User: The target is UPF0178 protein SAMN05421737_10767 from Shouchella.

Target sequence: MGTKRNQIVYVDADSCPVKEEIISLCETYECDVVFVCSYAHDLNAPAHIKIVQVDCHKEAVDLYILAAVKETDVCVTQDYGLASLLLMKGVYVVSPRGHRYDEKTMDEMLQSRYLSQKERRSGKKVRGGPKKFTAIERDRFKQNLASLLDGE

Starting minibinder: QSFREAFYEEFPGASRRRRRRFRPLADFYIDKLEEKLREFRRAIASGRSPRREAASILTLLAILAIILAAARQ

The predicted pose of the binder on its target:
């Protein structure tokens, strides 16, 4: 008889728009969930949800999740740097916008974020601003996380 | 010598595939480190305590050490 650790869903909570969806899915699939945040703001969550507040800088979230995660765990984050770190440890990573991260695309995604930051520092106008989070993306996220938690 | 140059002298003579995998990730965090170092120097120059900047720098160094260790495997 083998011992099995419950799958944990780690959430980069500083800018996660799908917290309610994560909580609901983890109740359904009986997975533990841990919200990790670097901001001083209180998170509203049911009492059984673990909230970890780290130092008030973004990189502290990255380091905490890296140190805590196991290969069978899942992380929800929109940070491509953190996603790349977790992929090198073999952890499943999902964007709040619903896509899974994979090694094939991470170099391209990191480069794209670097170029956008460089353009802002050069004074160039960046059109469009942040993209609106859509109901389609929310549904895609729910489907992809459910598939991961179901073992698919 | 810059931190980037020193970091890459410790980067192993790994396969071309491993260098391609880890170099963009390392560059991403080195860029963050360099920006935070500039913020640290500005805090010192303006008479502010750079305590937050120092904590972020130490965290970034820990992350870069993890990347280096992974690249060496």
């Amino acid at each position: 008889m083998g011992t099995k650790r419950n799958q944990i869903v780690y959430v980069d909570a500083d800018s996660c728009p799908v917290k309610e969806e994560i909580i609901s899915l983890c109740e359904t699939y009986e997975c533990d969930v841990v919200f990790v945040c670097s901001y001083a703001h209180d998170l509203n969550a049911p009492a059984h949800i673990k909230i970890v507040q780290v130092d008030c800088h973004k990189e502290a979230v990255d380091l905490y999740i890296l140190a805590a995660v196991k290969e069978t765990d899942v992380c929800v984050t929109q940070d491509y740097g953190l996603a790349s770190l977790l992929l090198m440890k073999g952890v499943y990573v999902v964007s709040p916008r619903g896509h899974r991260y994979d090694e094939k695309t991470m170099d391209e995604m990191l480069q794209s974020r670097y170029l956008s930051q460089k353009e802002r520092r050069s004074g160039k106008k960046v059109r469009g601003g942040p993209k609106k989070f859509t109901a389609i993306e929310r549904d895609r996220f729910k489907q992809n996380l459910a598939s991961l938690l179901d073992g698919e | 010598q810059s931190f980037r140059e020193a970091f890459y002298e410790e980067f192993p003579g790994a396969s071309r595939r491993r260098r391609r995998r880890f170099r963009p990730l390392a560059d991403f965090y080195i860029d963050k480190l360099e920006e935070k170092l500039r913020e640290f120097r500005r805090a010192i120059a303006s008479g502010r305590s750079p305590r937050r900047e120092a904590a972020s720098i130490l965290t970034l160094l820990a992350i870069l050490a993890i990347i280096l260790a992974a690249a060496r495997q």

Every structure and outcome here is a computed prediction, with no lab measurement behind it.

In the first trial, do p.Gln1Met, p.Phe28Met and p.Ser56Arg improve the binder's affinity?

Expert: No, predicted affinity is steady, so the start remains the running best. Met28, in binder helix 2, trades the target's Gly81 for Leu110 and Tyr114. Arg56, in helix 3, turns a hydrogen bond with target Glu59 into a salt bridge, while the binder's first residue stays uninvolved. Lost hydrogen bonds to the target's Asp62 and His57 may offset the gains.

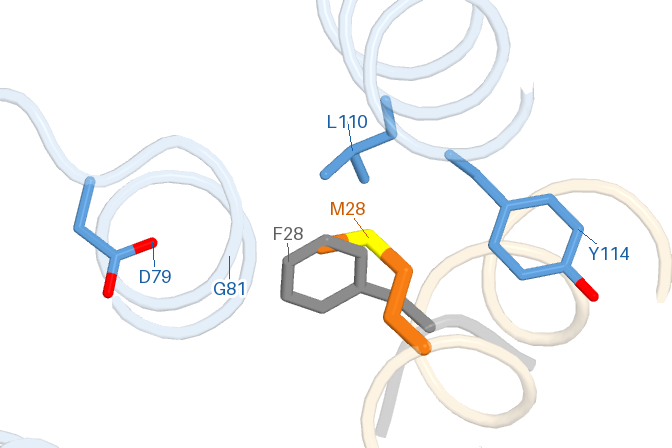
p.Phe28Met near target Gly81, Leu110 and Tyr114, with the old side chain gray, the new one orange and target residues blue. Here and below, any dashes link polar atoms that lie close in one sampled model; the description keeps to bonds found in a majority of the models.

User: Is p.Ala70Leu likely to hurt the interaction?

Expert: No, the predicted interaction stays about the same, and the change is not kept. Late in binder helix 3, alanine touches target Met88, whereas the longer leucine rests against Lys89, apparently an even exchange.

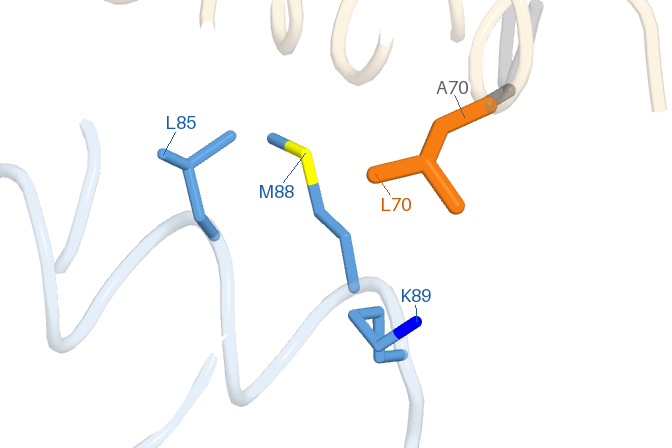
p.Ala70Leu with target Leu85, Met88 and Lys89.

User: Say we engineered in p.Phe22Tyr, p.Leu25Phe and p.Ile67Thr. Gain, loss or no real change?

Expert: A large predicted loss, with no reliable placement on the target. The original side chains, from binder helices 2 and 3, cover a greasy patch formed by the target's Leu85, Met88 and Leu110. Added bulk or polarity may suit it poorly, but no single change can be blamed.

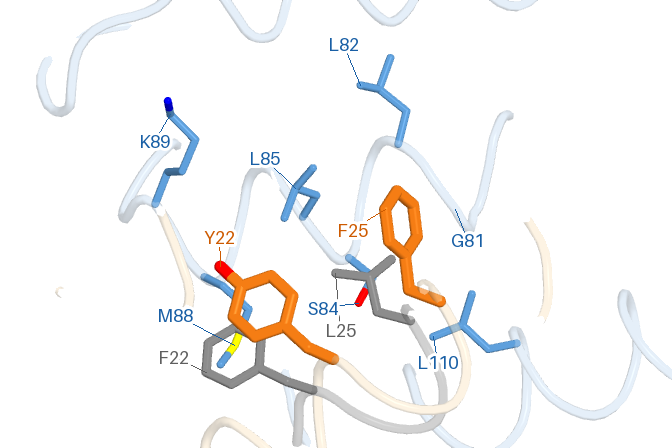
p.Leu25Phe and p.Phe22Tyr with target Leu85, Met88 and Leu110.

User: Would a variant with p.Phe22Leu, p.Ala55Ser and p.Ser56Val outcompete the running best?

Expert: Plausibly not; they are predicted to be evenly matched, so the start stays. Binder Leu22 takes over phenylalanine's contact with target Met88. In binder helix 3, Ser55 gains a hydrogen bond to target His57, while Val56, lacking a hydroxyl, gives up the one to target Glu59.

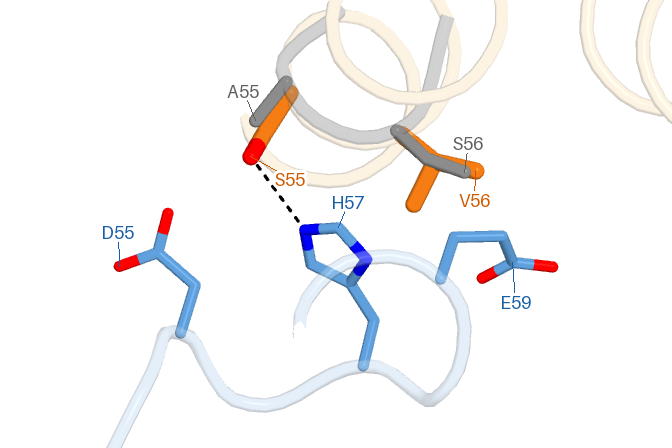
p.Ser56Val and p.Ala55Ser with target Asp55, His57 and Glu59.

User: Would p.Leu25Glu, p.Phe28Tyr and p.Ile63Asn make it bind less well?

Expert: Yes, far less well by prediction, and its position becomes uncertain. In the running best, Leu25 and Ile63 both lean on target Leu85, and Phe28 lies against target Gly81. Burying a charge and an amide on that nonpolar surface would probably be costly, though tyrosine's share is unknown.

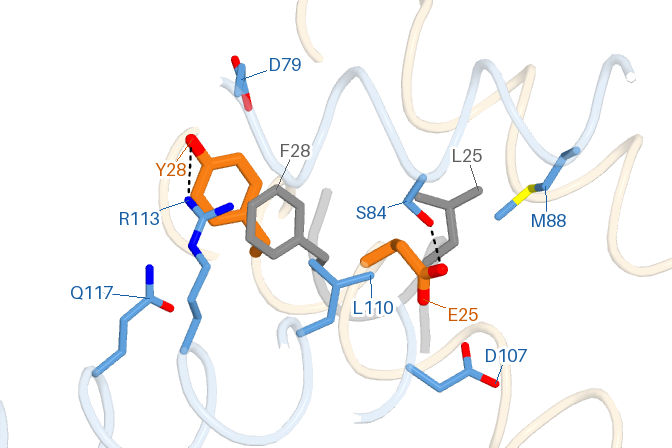
p.Leu25Glu and p.Phe28Tyr with target Ser84, Met88 and Leu110.

User: Do p.Arg21Lys, p.Leu25Ala and p.Ile67Lys improve affinity?

Expert: No, predicted affinity drops sharply, and no trustworthy complex emerges. Lysine keeps the charge with which binder Arg21 pairs with target Glu103. The likelier trouble is near target Leu85, where alanine would leave a gap and lysine would replace a hydrophobic partner with a charged one.

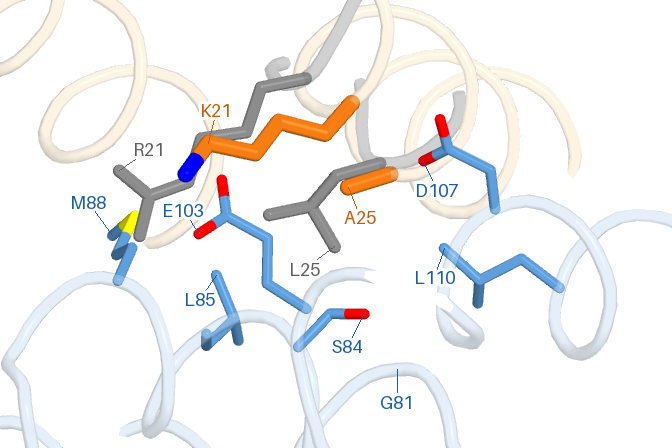
p.Leu25Ala and p.Arg21Lys, overlaid on the earlier pose, with target Leu85, Glu103 and Leu110.

User: Are p.Arg20Asn, p.Glu35Arg and p.Ser56Asp likely to hurt the interaction?

Expert: Yes, they are predicted to hurt it. Binder positions 20 and 35, in helix 2, have little contact before or after. Asp56 hydrogen-bonds to target His57 but puts a negative charge beside target Glu59, formerly serine's partner. That repulsion may contribute, as may binder Lys32 now sitting near target Lys58.

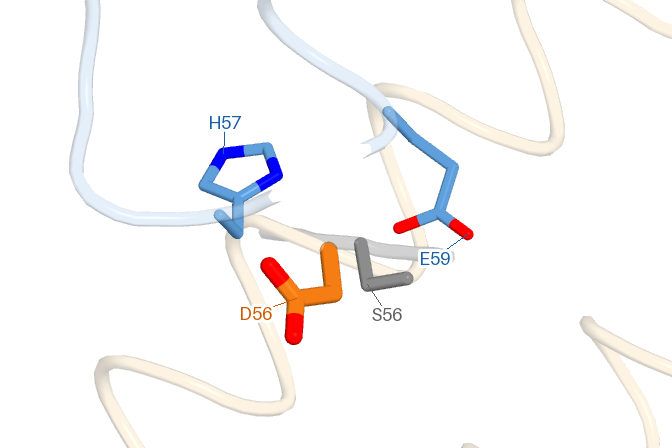
p.Ser56Asp with target His57 and Glu59.

User: Say we introduced p.Arg21Lys, p.Tyr29Asp and p.Glu35Gln. Gain, loss or no real change?

Expert: A large predicted loss, without a dependable binding position. Tyr29, in binder helix 2, covers the target's Gly81 and Leu85 and hydrogen-bonds to its Asp62 and Leu82 backbone. Short, acidic aspartate could hardly do all that, making it a stronger suspect than the conservative Lys21 or the peripheral Gln35.

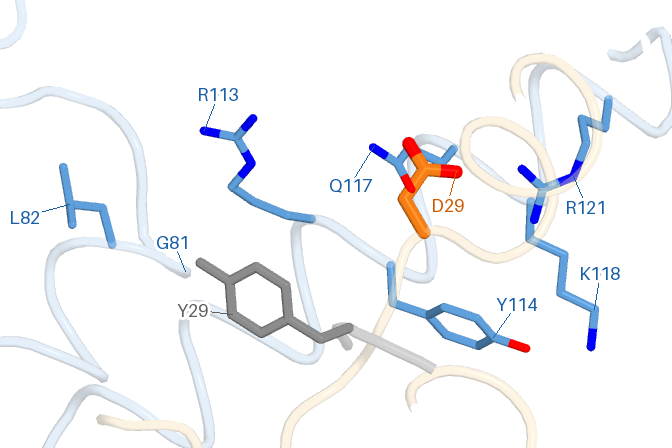
p.Tyr29Asp, overlaid on the earlier pose, with target Gly81, Leu82 and Tyr114.

User: Would a variant with p.Arg21Lys, p.Leu25Phe and p.Ala55Pro outcompete the running best?

Expert: No, it is predicted to lose heavily, and cannot be placed with confidence. Phenylalanine may crowd binder Leu25's niche among target Ser84, Leu85 and Leu110, while proline could distort binder helix 3. Lys21 also recurs in these losses, so it cannot be cleared.

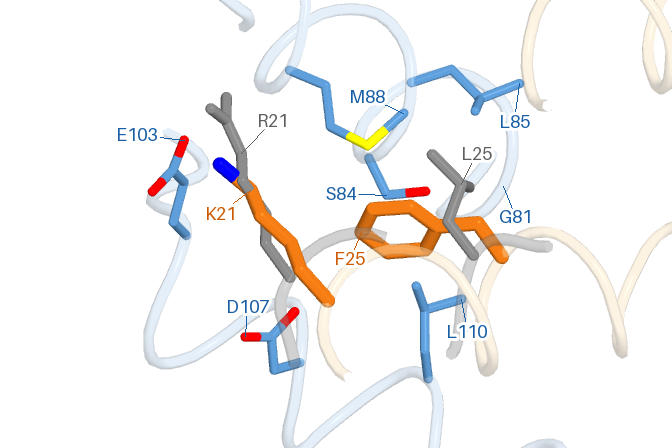
p.Leu25Phe and p.Arg21Lys with target Ser84, Leu85, Glu103 and Leu110.

User: Would p.Arg21Met, p.Pro24Thr and p.Ser56Arg make it bind less well?

Expert: No, it is predicted to bind better and becomes the running best. Binder Met21 gives up the salt bridge to target Glu103 and settles against Met88 and Asp107, while binder Arg20 now pairs with that aspartate. Thr24 nestles against target Leu110, which proline only grazed, and Tyr114. Arg56 keeps contact with target His57 but loses serine's bond to Glu59. Closer packing along binder helix 2 may explain the gain, though no change is isolated.

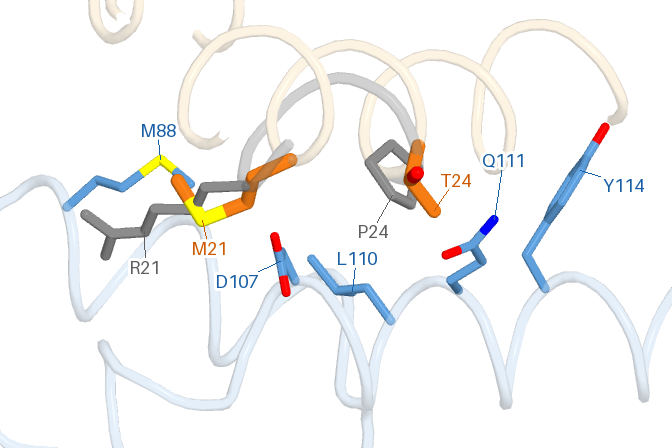
p.Arg21Met and p.Pro24Thr, the old binder overlaid on the new pose, with target Met88, Asp107, Leu110 and Tyr114.

User: Do p.Phe22Leu, p.Ile30Thr and p.Ala55Ser improve affinity?

Expert: Yes, predicted affinity improves, and all three carry forward. Binder Leu22 still touches target Met88, position 30 stays out of contact, and Ser55 gains a hydrogen bond to the target's Asp55. Salt bridges also form from binder Arg18 to target Glu103 and binder Arg56 to target Glu59. Leu22 and Ser55 came with no gain earlier, so context probably matters.

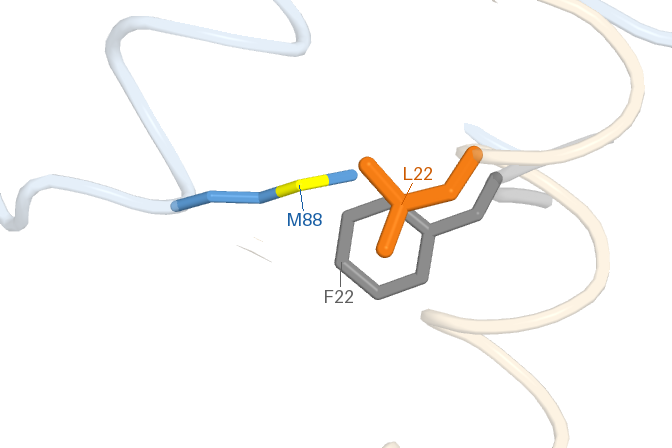
p.Phe22Leu with target Met88.

User: Are p.Arg17Lys, p.Leu22Gln and p.Leu60Phe likely to hurt the interaction?

Expert: Yes, the predicted interaction weakens. Binder Arg17 lies across the target's Glu103, Lys104 and Asp107, whereas lysine only hydrogen-bonds to the Lys104 backbone. Polar Gln22 still meets target Met88, but binder Met21 loses it. Phe60 keeps leucine's contact with target Glu59, so thinner packing along binder helix 2 seems the likelier cause.

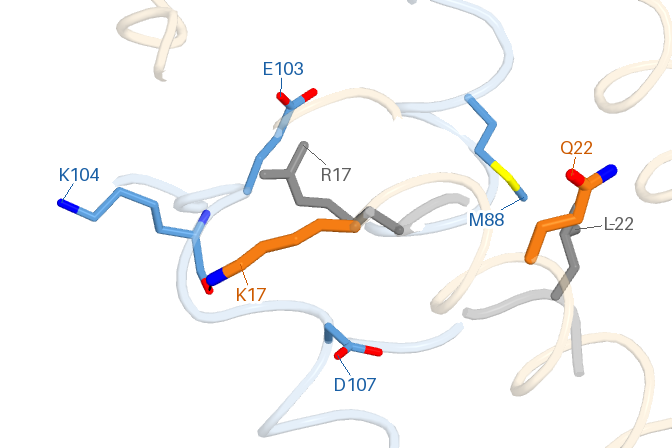
p.Arg17Lys and p.Leu22Gln with target Met88, Glu103, Lys104 and Asp107.

User: Say we engineered in p.Phe28Glu. Gain, loss or no real change?

Expert: A predicted gain, making this the running best. Phenylalanine, midway along binder helix 2, now only rests on target Gln117. Glutamate hydrogen-bonds to that residue, lies against target Tyr114 and forms a salt bridge with target Arg113. This lone change earns the credit, probably because an acid complements that polar, positively charged surface.

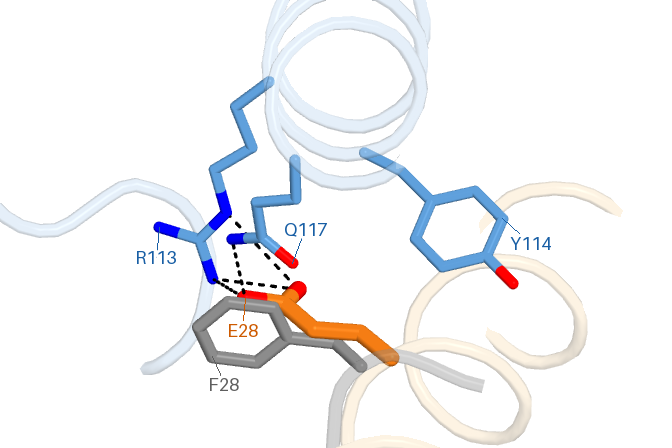
p.Phe28Glu with target Arg113, Tyr114 and Gln117.

User: Would the p.Leu60Tyr variant outcompete the running best?

Expert: Plausibly not; the predictions are evenly matched, and leucine stays. Either side chain, in binder helix 3, leans on target Glu59, and tyrosine's ring and hydroxyl find no new partner.

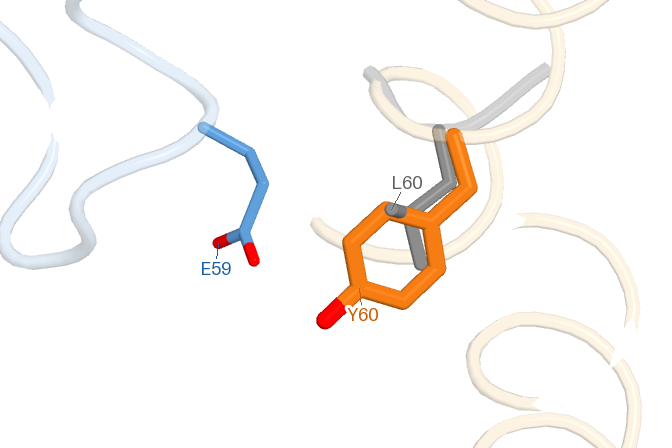
p.Leu60Tyr with target Glu59.

User: Would p.Glu28Met, p.Glu35Asp and p.Ala70Leu make it bind less well?

Expert: No, about as well by prediction, so the running best stands. Binder Met28 loses the salt bridge to target Arg113 but lies against Leu110 and Tyr114. At previously unengaged positions, binder Asp35 pairs with target Arg121 and Leu70 reaches target Met88, which may compensate.

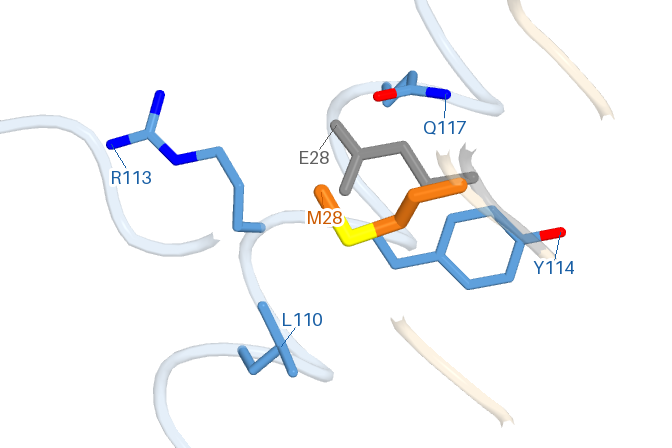
p.Glu28Met with target Leu110, Arg113, Tyr114 and Gln117.

User: Does p.Asp27Asn improve affinity?

Expert: No, predicted affinity is steady, and aspartate stays. These similarly shaped side chains in binder helix 2 both rest on target Tyr114, suggesting that charge matters little here.

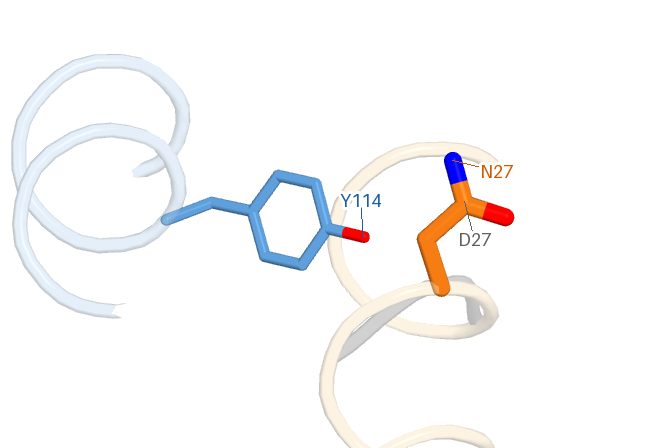
p.Asp27Asn with target Tyr114.

User: Are p.Leu25Val, p.Glu28Trp and p.Arg56Gln likely to hurt the interaction?

Expert: Yes, they are predicted to hurt it. Binder Val25 still reaches target Leu85 and Leu110. Trp28 covers target Leu110, Arg113 and Tyr114 but forfeits the salt bridge to Arg113 and the hydrogen bond to Gln117. Neutral Gln56 loses the pairing with target Glu59. Losing these polar links together may outweigh the extra packing.

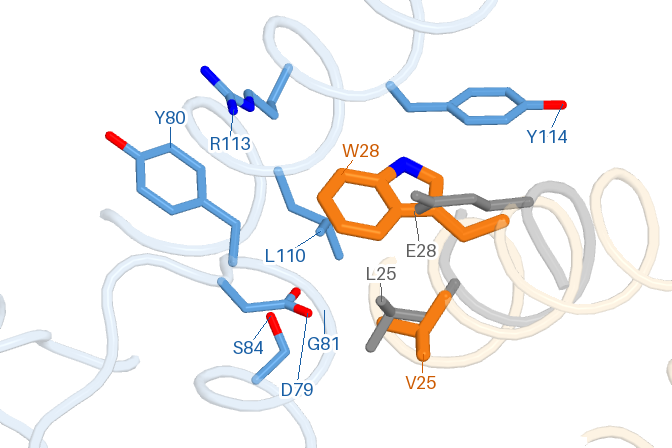
p.Glu28Trp and p.Leu25Val with target Leu110, Arg113 and Tyr114.

User: Say we introduced p.Glu28Met, p.Lys32Arg and p.Arg56Ala. Gain, loss or no real change?

Expert: A predicted loss, and the binder shifts. Met28 again gives up target Arg113. Binder Lys32 and Arg56 both form salt bridges with target Glu59, but Arg32 only brushes it and Ala56 touches just His57. Since Met28 was tolerated in other company, leaving that glutamate unpaired is a plausible cause.

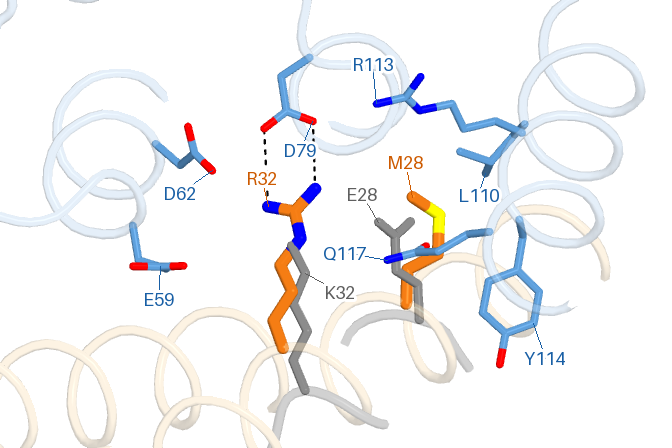
p.Glu28Met and p.Lys32Arg with target Glu59, Arg113 and Tyr114.

User: Would a variant with p.Phe3Met, p.Arg20Tyr and p.Ala62Phe outcompete the running best?

Expert: No, it is predicted to lose by a wide margin, with the binder displaced. Tyr20 abandons arginine's salt bridge with target Asp107 for Leu110, Tyr114 and Gln117. Met3, in binder helix 1, moves from target Leu148 to Leu115, while Phe62, in helix 3, keeps alanine's contact with target Leu63. Binder Arg17 and Arg18 lose their hold on target Glu103, though which change drives the shift is unclear.

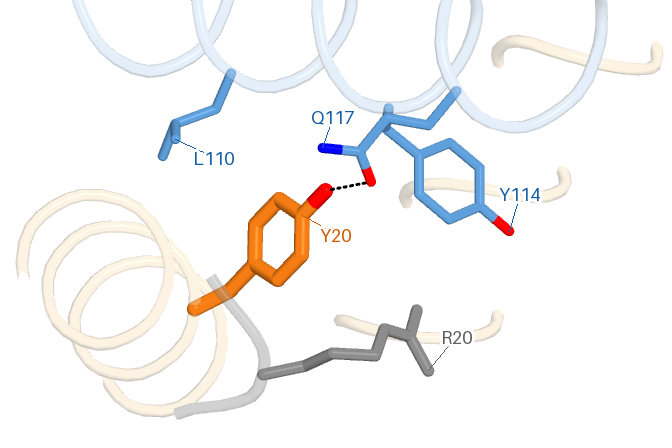
p.Arg20Tyr, the old binder overlaid on the new pose, with target Leu110, Tyr114 and Gln117.

User: Which design is best overall?

Expert: The one carrying p.Arg21Met, p.Phe22Leu, p.Pro24Thr, p.Phe28Glu, p.Ile30Thr, p.Ala55Ser and p.Ser56Arg. It is predicted to bind far better than the start, with a confidently modelled interface.

Final sequence: QSFREAFYEEFPGASRRRRRMLRTLADEYTDKLEEKLREFRRAIASGRSPRREASRILTLLAILAIILAAARQ

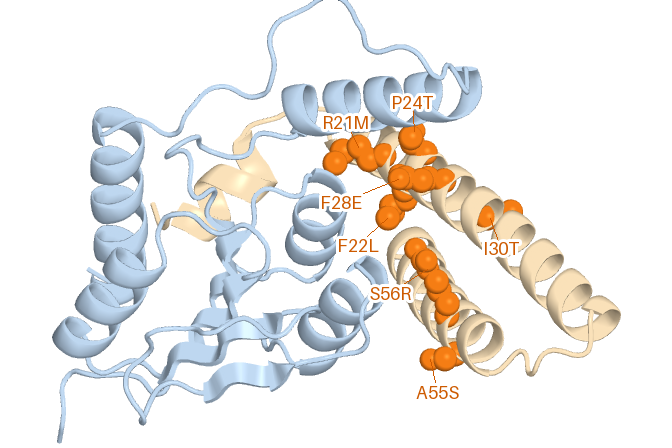
The final complex, with the target pale blue, the binder pale orange and changed side chains as orange spheres.

User: What does this target want from a binder?

Expert: The predictions favor a hydrophobic center with matched charges around it. Binder Met21, Leu22, Leu25 and Ile67 cover the target's Leu85, Met88 and Leu110, with Thr24 reaching Tyr114. Binder Ile63 sits against target Leu63, and Tyr29 hydrogen-bonds to target Asp62.

Around that center, they favor arginines at binder positions 17, 18 and 20 facing target Glu103 and Asp107, and Lys32 and Arg56 facing target Glu59. Binder Glu28, facing target Arg113 and Gln117, is the only gain traced to a single change. Binder positions 27, 60 and 70 tolerate the substitutions tried alone there.

The predictions argue against replacing binder Leu25 or Tyr29, putting polar side chains at 63 or 67, placing an acid at 56, or stripping several salt bridges together. Those warnings come from combined changes, so each position's share remains an inference.